# Mutating an antibody Fv against a BrnT family toxin

The target was a bacterial BrnT family toxin: MAQLAFLDKNRVILEDLEHSDDEKRYYCLGKIAEGVLTVRFTYRKKQIRIIGAGYWRKGKQIYERENKVH

The starting Fv, numbered sequentially along each chain, was: VH: QVQLVQSGAEVKKPGSSVKVSCKASGGTFGYHGIGWVRQAPGQGLEWVGSVFPSFGNTNYARKFQGRVTITADKSSNIAYMELTSLRFEDTAVYYCARIDPTVSQDPENTINYVMDVWGQGTTVTVSS VL: QSALTQPPSASGSPGQSVTISCTGTYNDDEDEPFVSWYQQHAGKVPKLMIFEDSKRPSGVPDRFSGSKSGNTASLTVSGLQAEDEADYYCSSADFLHLRFVFGGGTKLTVL

Predicted starting complex, target first:
């Protein structure tokens, strides 16, 4: 349920500068029941299209750092 | 099947507050949200605000910002909408509705919200 | 912000088709957010009829169909029946910001 990451009020959204050549891409780092999920997505005109999702160690570390979680 | 059961009708004076409840029956909120939508007599549907109880995420329509508070008690599966500084134009039926966050197949992997289950409504009358 | 404009009324005779429009106020001609449609009989609660522009929930007859072109969504009721007399509302949402908007509603009369 990758869409649930976006509902986390503490979510972290980052631009994916390495893959934003033609269309801007983003990561959403959001906590769901199973842990911190990293969701790759595009966003245009209030529509979110999910490209992929996974449990990414660096994404979890960024999420915890930005939310000051130990 | 989940049903939403709302608290009973209220008659309030101008300047007072009202707190309407919305209980999930036959299940829990889970990952679903609760939206609040009102309808004044003879008028259309108007979104007031929403909460996602499991995520603690809320938002309110700009018109109600500062007068409305939407909360939820996950343990009891009850959501609440409190509207303060009541005016005559706040007379309306107040609905709660379950928000299902879905992902489309066409266009693929596109996120959407729908209000798929509605409570019976709570009539709030503001009169002197 | 976004607004959804509907005609205040529509009418048709039994067996005919009626189309109700819902026009958004987005800039540019890019894709619009998904539109949902709700039916509300007098004195009753709203019921979801169409979501994701064109999809029907289980139990909604296929004579209710939805489409969208540009910033205009349409609900078409074919084979019009007396029980279709109701108010119809379009709605869209901003998923990222947890916002919803409803159109002003269309009163459908079956003549």

Nothing here was measured in a laboratory: all structures and effects on binding were computed predictions.

## Light Glu32Asn

Light Glu32Asn, in CDR-L1, left predicted binding essentially unchanged from its parent, the starting design. The backbone of Glu32 had hydrogen-bonded to target Gln47. Asn kept that bond, rested against target Lys45 and formed a main-chain hydrogen bond with it, while light Asp31 gained a salt bridge to target Lys46. The added contacts brought no clear benefit, and the mutation was dropped.

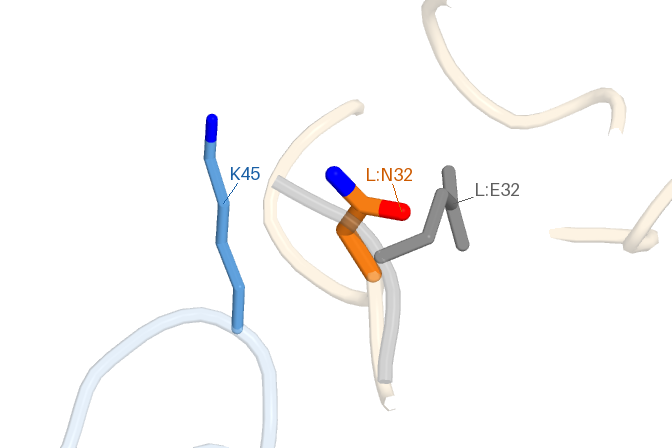
Light Glu32Asn near target Lys45, with the old side chain in gray, the new in orange and the target in blue. In every panel, a dashed line is a polar contact in that particular model; the text follows the consensus of the predictions, so the two can differ.

## Heavy Gly56Asp

With heavy Gly56Asp, in CDR-H2, predicted binding improved. Glycine had only grazed Lys9, in a target loop, whereas Asp lay against it. A carboxylate beside a positively charged lysine is a plausible source of the gain, although no salt bridge appeared in this model.

Elsewhere, the backbones of heavy Ile111 and light Phe34 gained hydrogen bonds to target Gln47, as did that of light Glu30 to target Lys45. Some packing was lost, including heavy Tyr31 against target Met1. This mutant became the parent.

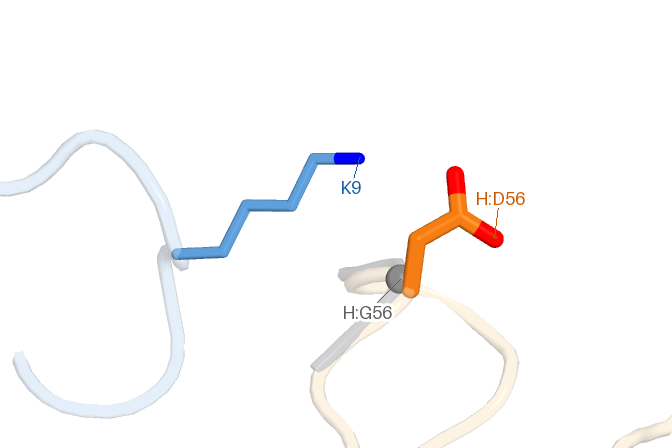
Heavy Gly56Asp beside target Lys9.

## Heavy Asn109Pro and light Glu32Ser

Heavy Asn109Pro, in CDR-H3, together with light Glu32Ser came out behind in the prediction. Pro preserved the main-chain hydrogen bond with Ile50, on a target strand, but lost Asn's packing against that residue. Light Glu32 formed a salt bridge with target Lys45 in this parent, while uncharged Ser offered a backbone hydrogen bond to target Gln47. Either loss might have mattered, and a new salt bridge from heavy Glu108 to target Arg49 did not rescue the mutant. Neither mutation was kept.

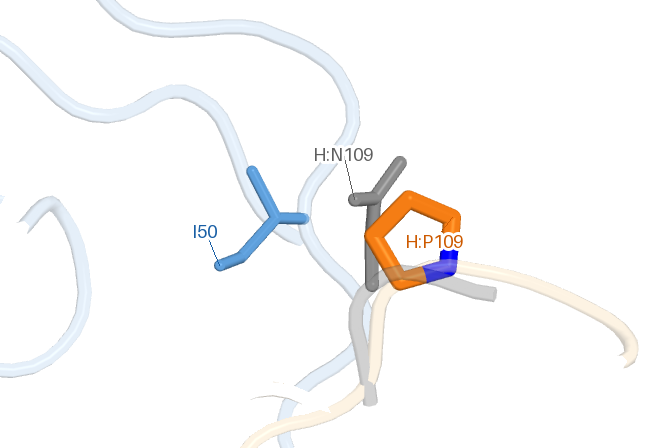
Heavy Asn109Pro beside target Ile50.

## Light Phe95Asn

Predicted affinity was lower for light Phe95Asn, in CDR-L3. Like Phe, Asn made a main-chain hydrogen bond with target Lys46 and touched Gln47, and it also reached target Ile48. These local contacts did not explain the decline. The aromatic ring may have helped shape the loop in a way a small amide could not. Phe95 stayed.

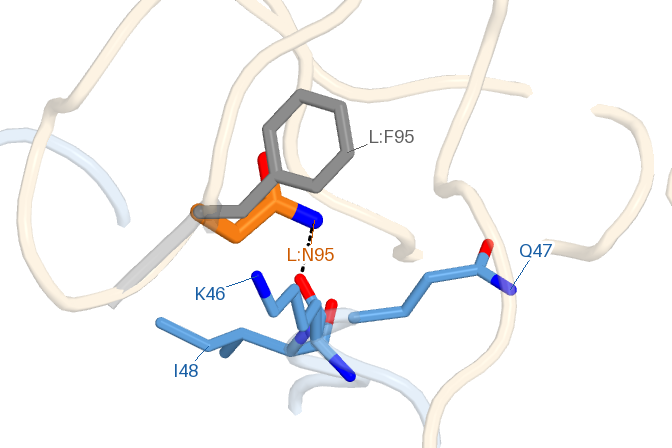
Light Phe95Asn with target Lys46, Gln47 and Ile48.

## Heavy Asn57Ile

Heavy Asn57Ile, in CDR-H2, sharply reduced predicted binding. The Asn side chain had hydrogen-bonded to the backbone of Leu7, in a target helix. Ile, with no polar side-chain group, only brushed that residue. Losing the bond, or fitting a β-branched residue into this loop, probably outweighed a new salt bridge between heavy Asp56 and target Lys9. The parent was retained.

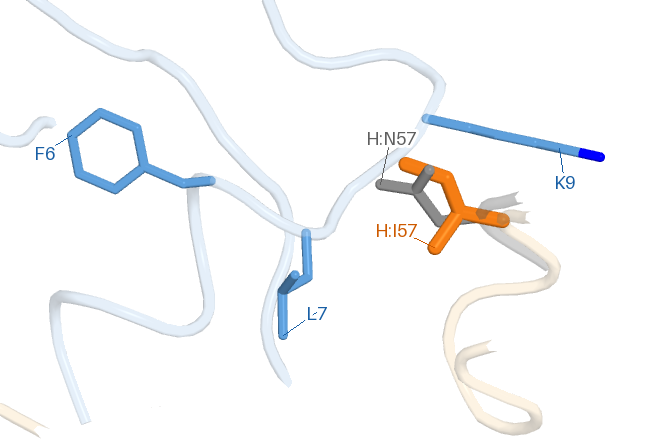
Heavy Asn57Ile with target Phe6, Leu7 and Lys9.

## Light Leu98Val

Light Leu98Val, in CDR-L3, finished about level with the parent in the prediction. Leu had leaned on target Leu7, which the shorter Val scarcely reached. Fresh contacts, including light Phe95 against target Gln3, may have compensated. The backbone hydrogen bonds that had arrived with heavy Gly56Asp also vanished, suggesting that they were dispensable. Val was not adopted.

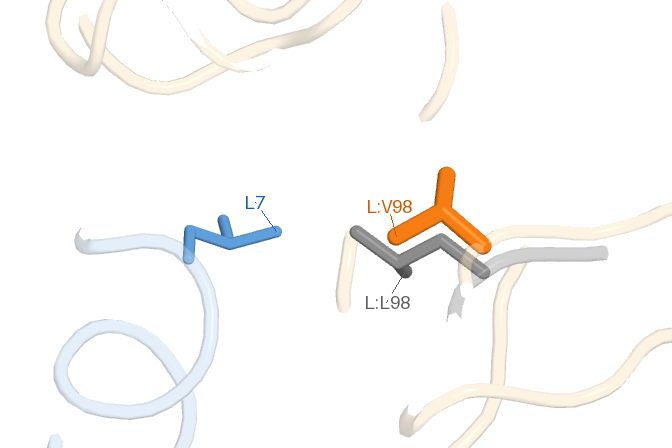
Light Leu98Val near target Leu7.

## Heavy Phe55Tyr and light Leu96Lys

The mutant combining heavy Phe55Tyr and light Leu96Lys fell far behind in the prediction. In CDR-H2, Phe55 had covered target Leu4, Leu7 and Asp8, but Tyr held only Leu7. In CDR-L3, Leu96 had nestled among target Phe6, Phe41, Tyr43 and Ile48, with its backbone hydrogen-bonded to target Arg11. Lys kept just a glancing contact with Arg11.

Burying a charge among nonpolar side chains is costly, which made Lys a natural suspect. However, both positions lost packing and neither was tested alone. Both mutations were discarded.

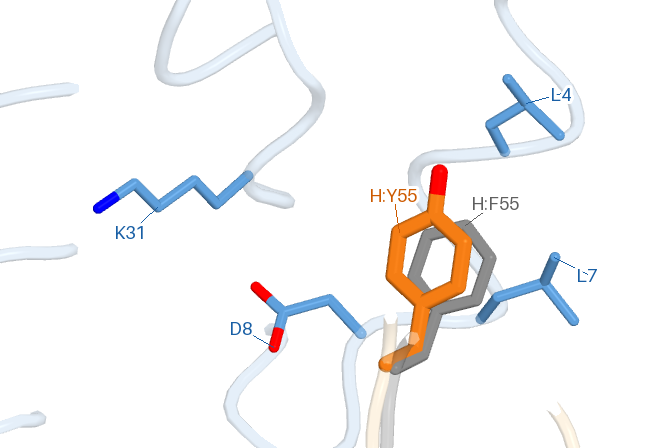
Heavy Phe55Tyr with target Leu4, Leu7, Asp8 and Lys31.

## Heavy Asn57Thr and heavy Val103Pro

Predicted affinity was much lower with heavy Asn57Thr and heavy Val103Pro. Thr still hydrogen-bonded to the backbone of target Leu7, so that bond alone could not protect the design. In CDR-H3, Pro lost the contact Val had made with target Gln3, although heavy Thr102 picked one up. Heavy Ile111 also lost its main-chain pairing with target Ile48. Proline's rigid ring may have distorted CDR-H3, or branched Thr may have suited CDR-H2 poorly. The parent stood.

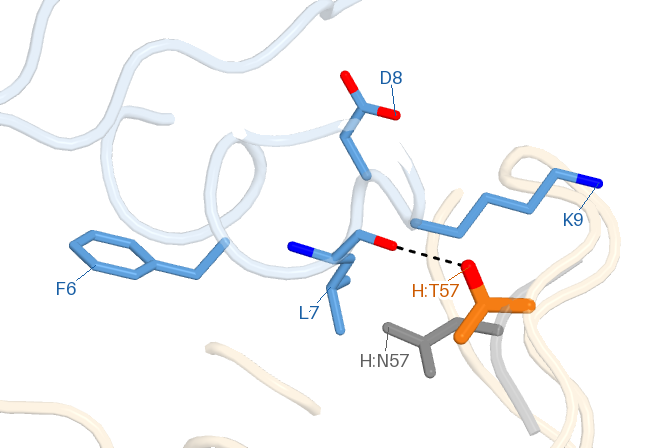
Heavy Asn57Thr with target Phe6, Leu7, Asp8 and Lys9.

## Heavy Asn57Val

Heavy Asn57Val greatly reduced predicted binding. Val touched target Lys9 but could not replace Asn's hydrogen bond to the target Leu7 backbone. Ile, Thr and Val all branch at the β-carbon, and all appeared in large predicted losses, though Thr was never isolated. A reasonable inference was that this position needed both the polarity and the shape of Asn, which was kept.

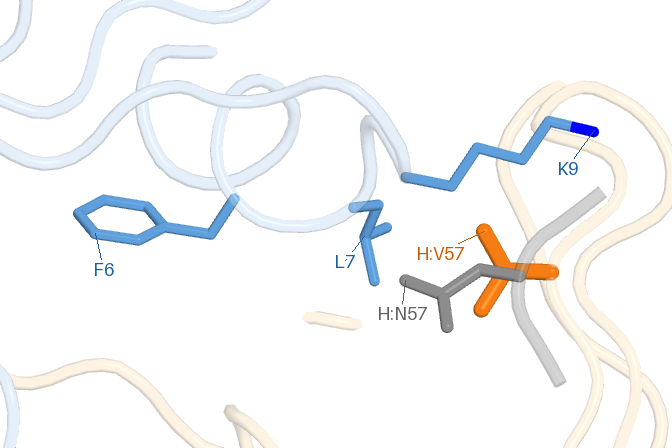
Heavy Asn57Val with target Phe6, Leu7 and Lys9.

## Heavy Tyr113Met

Predicted binding was about the same after heavy Tyr113Met, in CDR-H3. The Tyr ring had rested on target Leu7, whereas Met found no lasting partner on the target. Meanwhile, target Lys9 gained a salt bridge from heavy Asp56 and packing from heavy Asn57. Either the ring contributed little or these shifts offset its loss. The parent remained as it was.

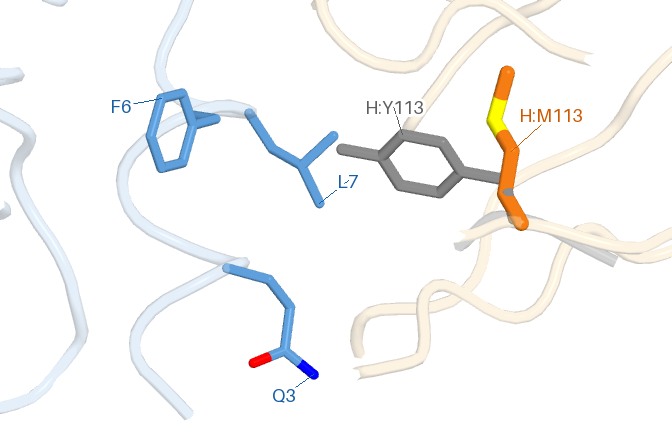
Heavy Tyr113Met with target Gln3, Phe6 and Leu7.

## Light Glu30Phe

Light Glu30Phe, in CDR-L1, made no appreciable difference to predicted affinity. The backbone hydrogen bond from Glu30 to target Lys45 disappeared, and Phe did not settle against the target. Tolerance of so large a chemical change suggested a peripheral position. The mutation was not carried forward.

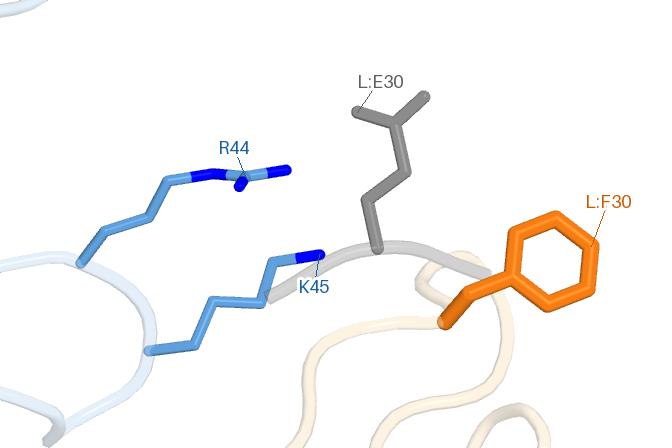
Light Glu30Phe near target Arg44 and Lys45.

## Heavy Tyr31Arg and light Tyr26Phe

Pairing heavy Tyr31Arg with light Tyr26Phe lowered predicted affinity. In CDR-H1, Arg touched target Leu4 as Tyr had. In CDR-L1, Phe lost the contact Tyr26 had made with target Lys45. The cost could have come from that loss or from placing a charge against a nonpolar leucine, and both mutations were set aside.

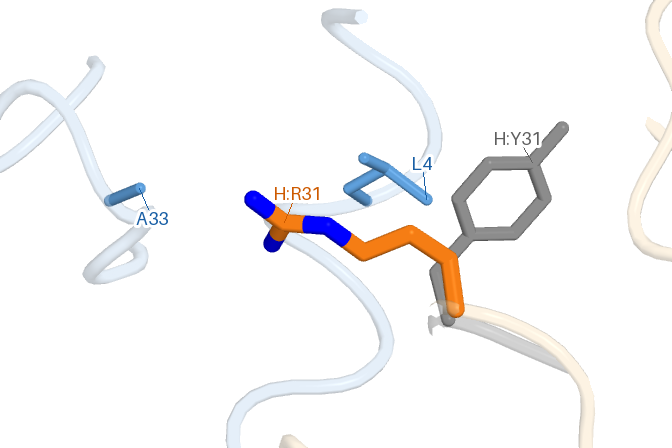
Heavy Tyr31Arg with target Leu4 and Ala33.

## Light Ala93Thr

Light Ala93Thr, in CDR-L3, came out behind the parent in the prediction. Both Ala and Thr made only marginal contact with target Lys46, so direct interactions offered no explanation. The bulkier side chain might have disturbed packing within the antibody itself. Ala93 was retained.

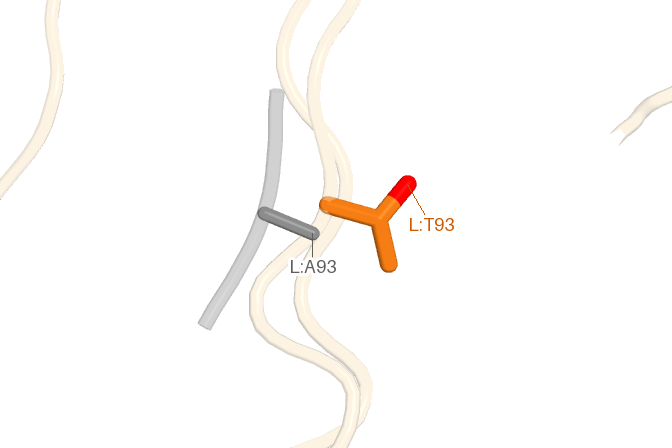
Light Ala93Thr, with no target residue near enough to be drawn.

## Heavy Tyr31Phe

Heavy Tyr31Phe left predicted binding effectively unchanged. Either ring lay against target Leu4, implying that the hydroxyl added little on this nonpolar stretch of helix. Light Ser2, in the framework, gained a hydrogen bond to target Lys46 without evident benefit. The parent kept Tyr31.

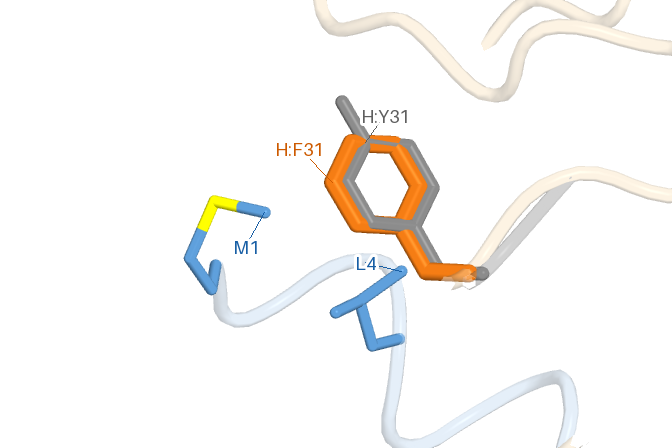
Heavy Tyr31Phe with target Met1 and Leu4.

## Heavy Asn109Gly and heavy Thr110Ile

Predicted affinity was higher with heavy Asn109Gly and heavy Thr110Ile, neighbors in CDR-H3. Gly gave up Asn's packing against target Ile50 but preserved their main-chain hydrogen bond. Where Thr had touched only target Gln47, Ile spanned Gln47 and Arg49. Heavy Asp56 and Asn57 also gained contacts with target Lys9.

Alternate side chains on a strand point the same way, and the aliphatic stems of Gln and Arg can support a nonpolar partner. Ile may have used that surface while Gly gave the loop room to adjust, but their contributions could not be separated. The double mutant became the parent.

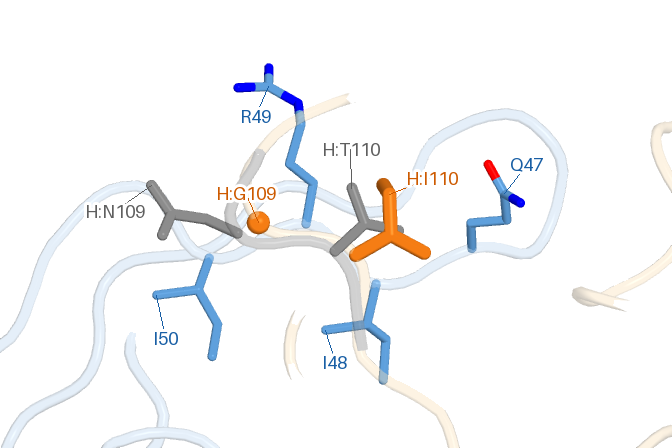
Heavy Asn109Gly and Thr110Ile along target Gln47, Ile48, Arg49 and Ile50.

## Heavy Val103Thr and heavy Ile110Gln

Against this new parent, heavy Val103Thr with heavy Ile110Gln reduced predicted binding. Their target partners did not change: Thr still met Gln3, and Gln still met Gln47 and Arg49. Both mutations put polar groups where hydrocarbon had been, which may have made the same surfaces costlier to bury. The recently gained contacts of heavy Asp56 and Asn57 with target Lys9 were also lost. Neither mutation could be blamed alone, and neither was kept.

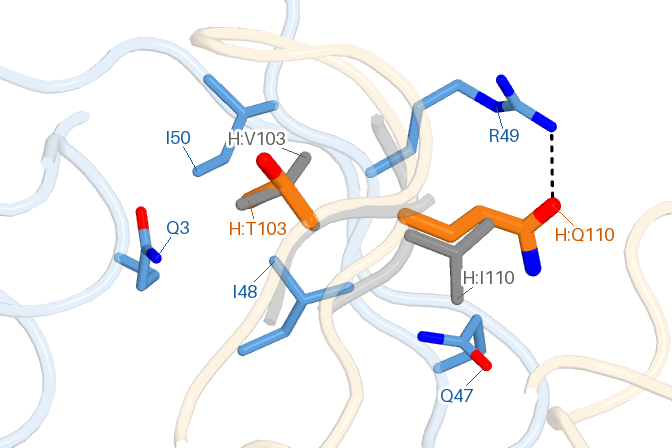
Heavy Val103Thr and Ile110Gln with target Gln3, Gln47, Ile48, Arg49 and Ile50.

## The final design

The best design carried heavy Gly56Asp, Asn109Gly and Thr110Ile, with the light chain unaltered. It came out far ahead of the starting Fv in the prediction, although its interface was modelled with only moderate confidence.

Its sequence was: VH: QVQLVQSGAEVKKPGSSVKVSCKASGGTFGYHGIGWVRQAPGQGLEWVGSVFPSFDNTNYARKFQGRVTITADKSSNIAYMELTSLRFEDTAVYYCARIDPTVSQDPEGIINYVMDVWGQGTTVTVSS VL: QSALTQPPSASGSPGQSVTISCTGTYNDDEDEPFVSWYQQHAGKVPKLMIFEDSKRPSGVPDRFSGSKSGNTASLTVSGLQAEDEADYYCSSADFLHLRFVFGGGTKLTVL

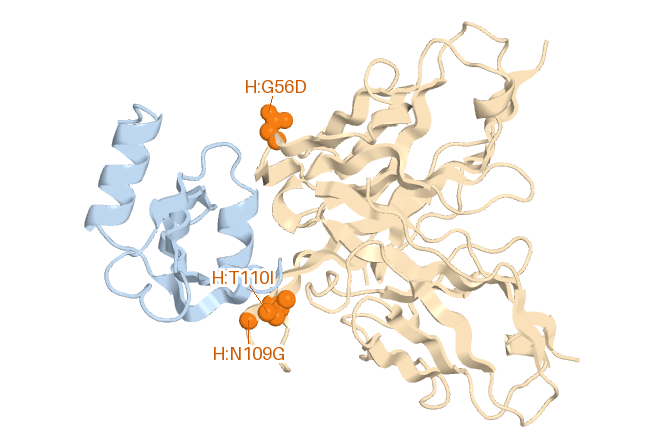
The final complex, with the target in pale blue, the binder in pale orange and side chains that differ from the start as orange spheres.

## What this target wants from a binder

On the target helix, the predictions favored nonpolar cover: aromatic rings at heavy 31, 52 and 55 over Leu4 and Leu7, Val at heavy 103 against Gln3, and Phe at light 95 by Gln3 and Phe6. Where the helix gave way to a loop, they favored polar partners, with Asp at heavy 56 beside target Lys9 and Asn at heavy 57 bonding to the target Leu7 backbone. Single mutations supported both polar choices.

Along the target strand from Gln47 to Ile50, the favored CDR-H3 paired its backbone with the target's at heavy 109 and 111. Gly at heavy 109 and Ile at heavy 110 were preferred as a pair. Heavy Ile111, never varied, sat among target Gln3, Phe6, Ile48 and Ile50, and light Leu96 added nonpolar contact with Ile48.

The predictions argued most clearly against branched, nonpolar residues at heavy 57, and also against Thr at light 93 and Asn at light 95. Evidence from double mutants alone cautioned against proline at heavy 103 or 109, polar replacements at heavy 55, 103 or 110, and positive charge at heavy 31 or light 96. Light 30, 32 and 98 and heavy 113 each tolerated a substitution without predicted gain, so a visible contact was not enough to show that a side chain mattered.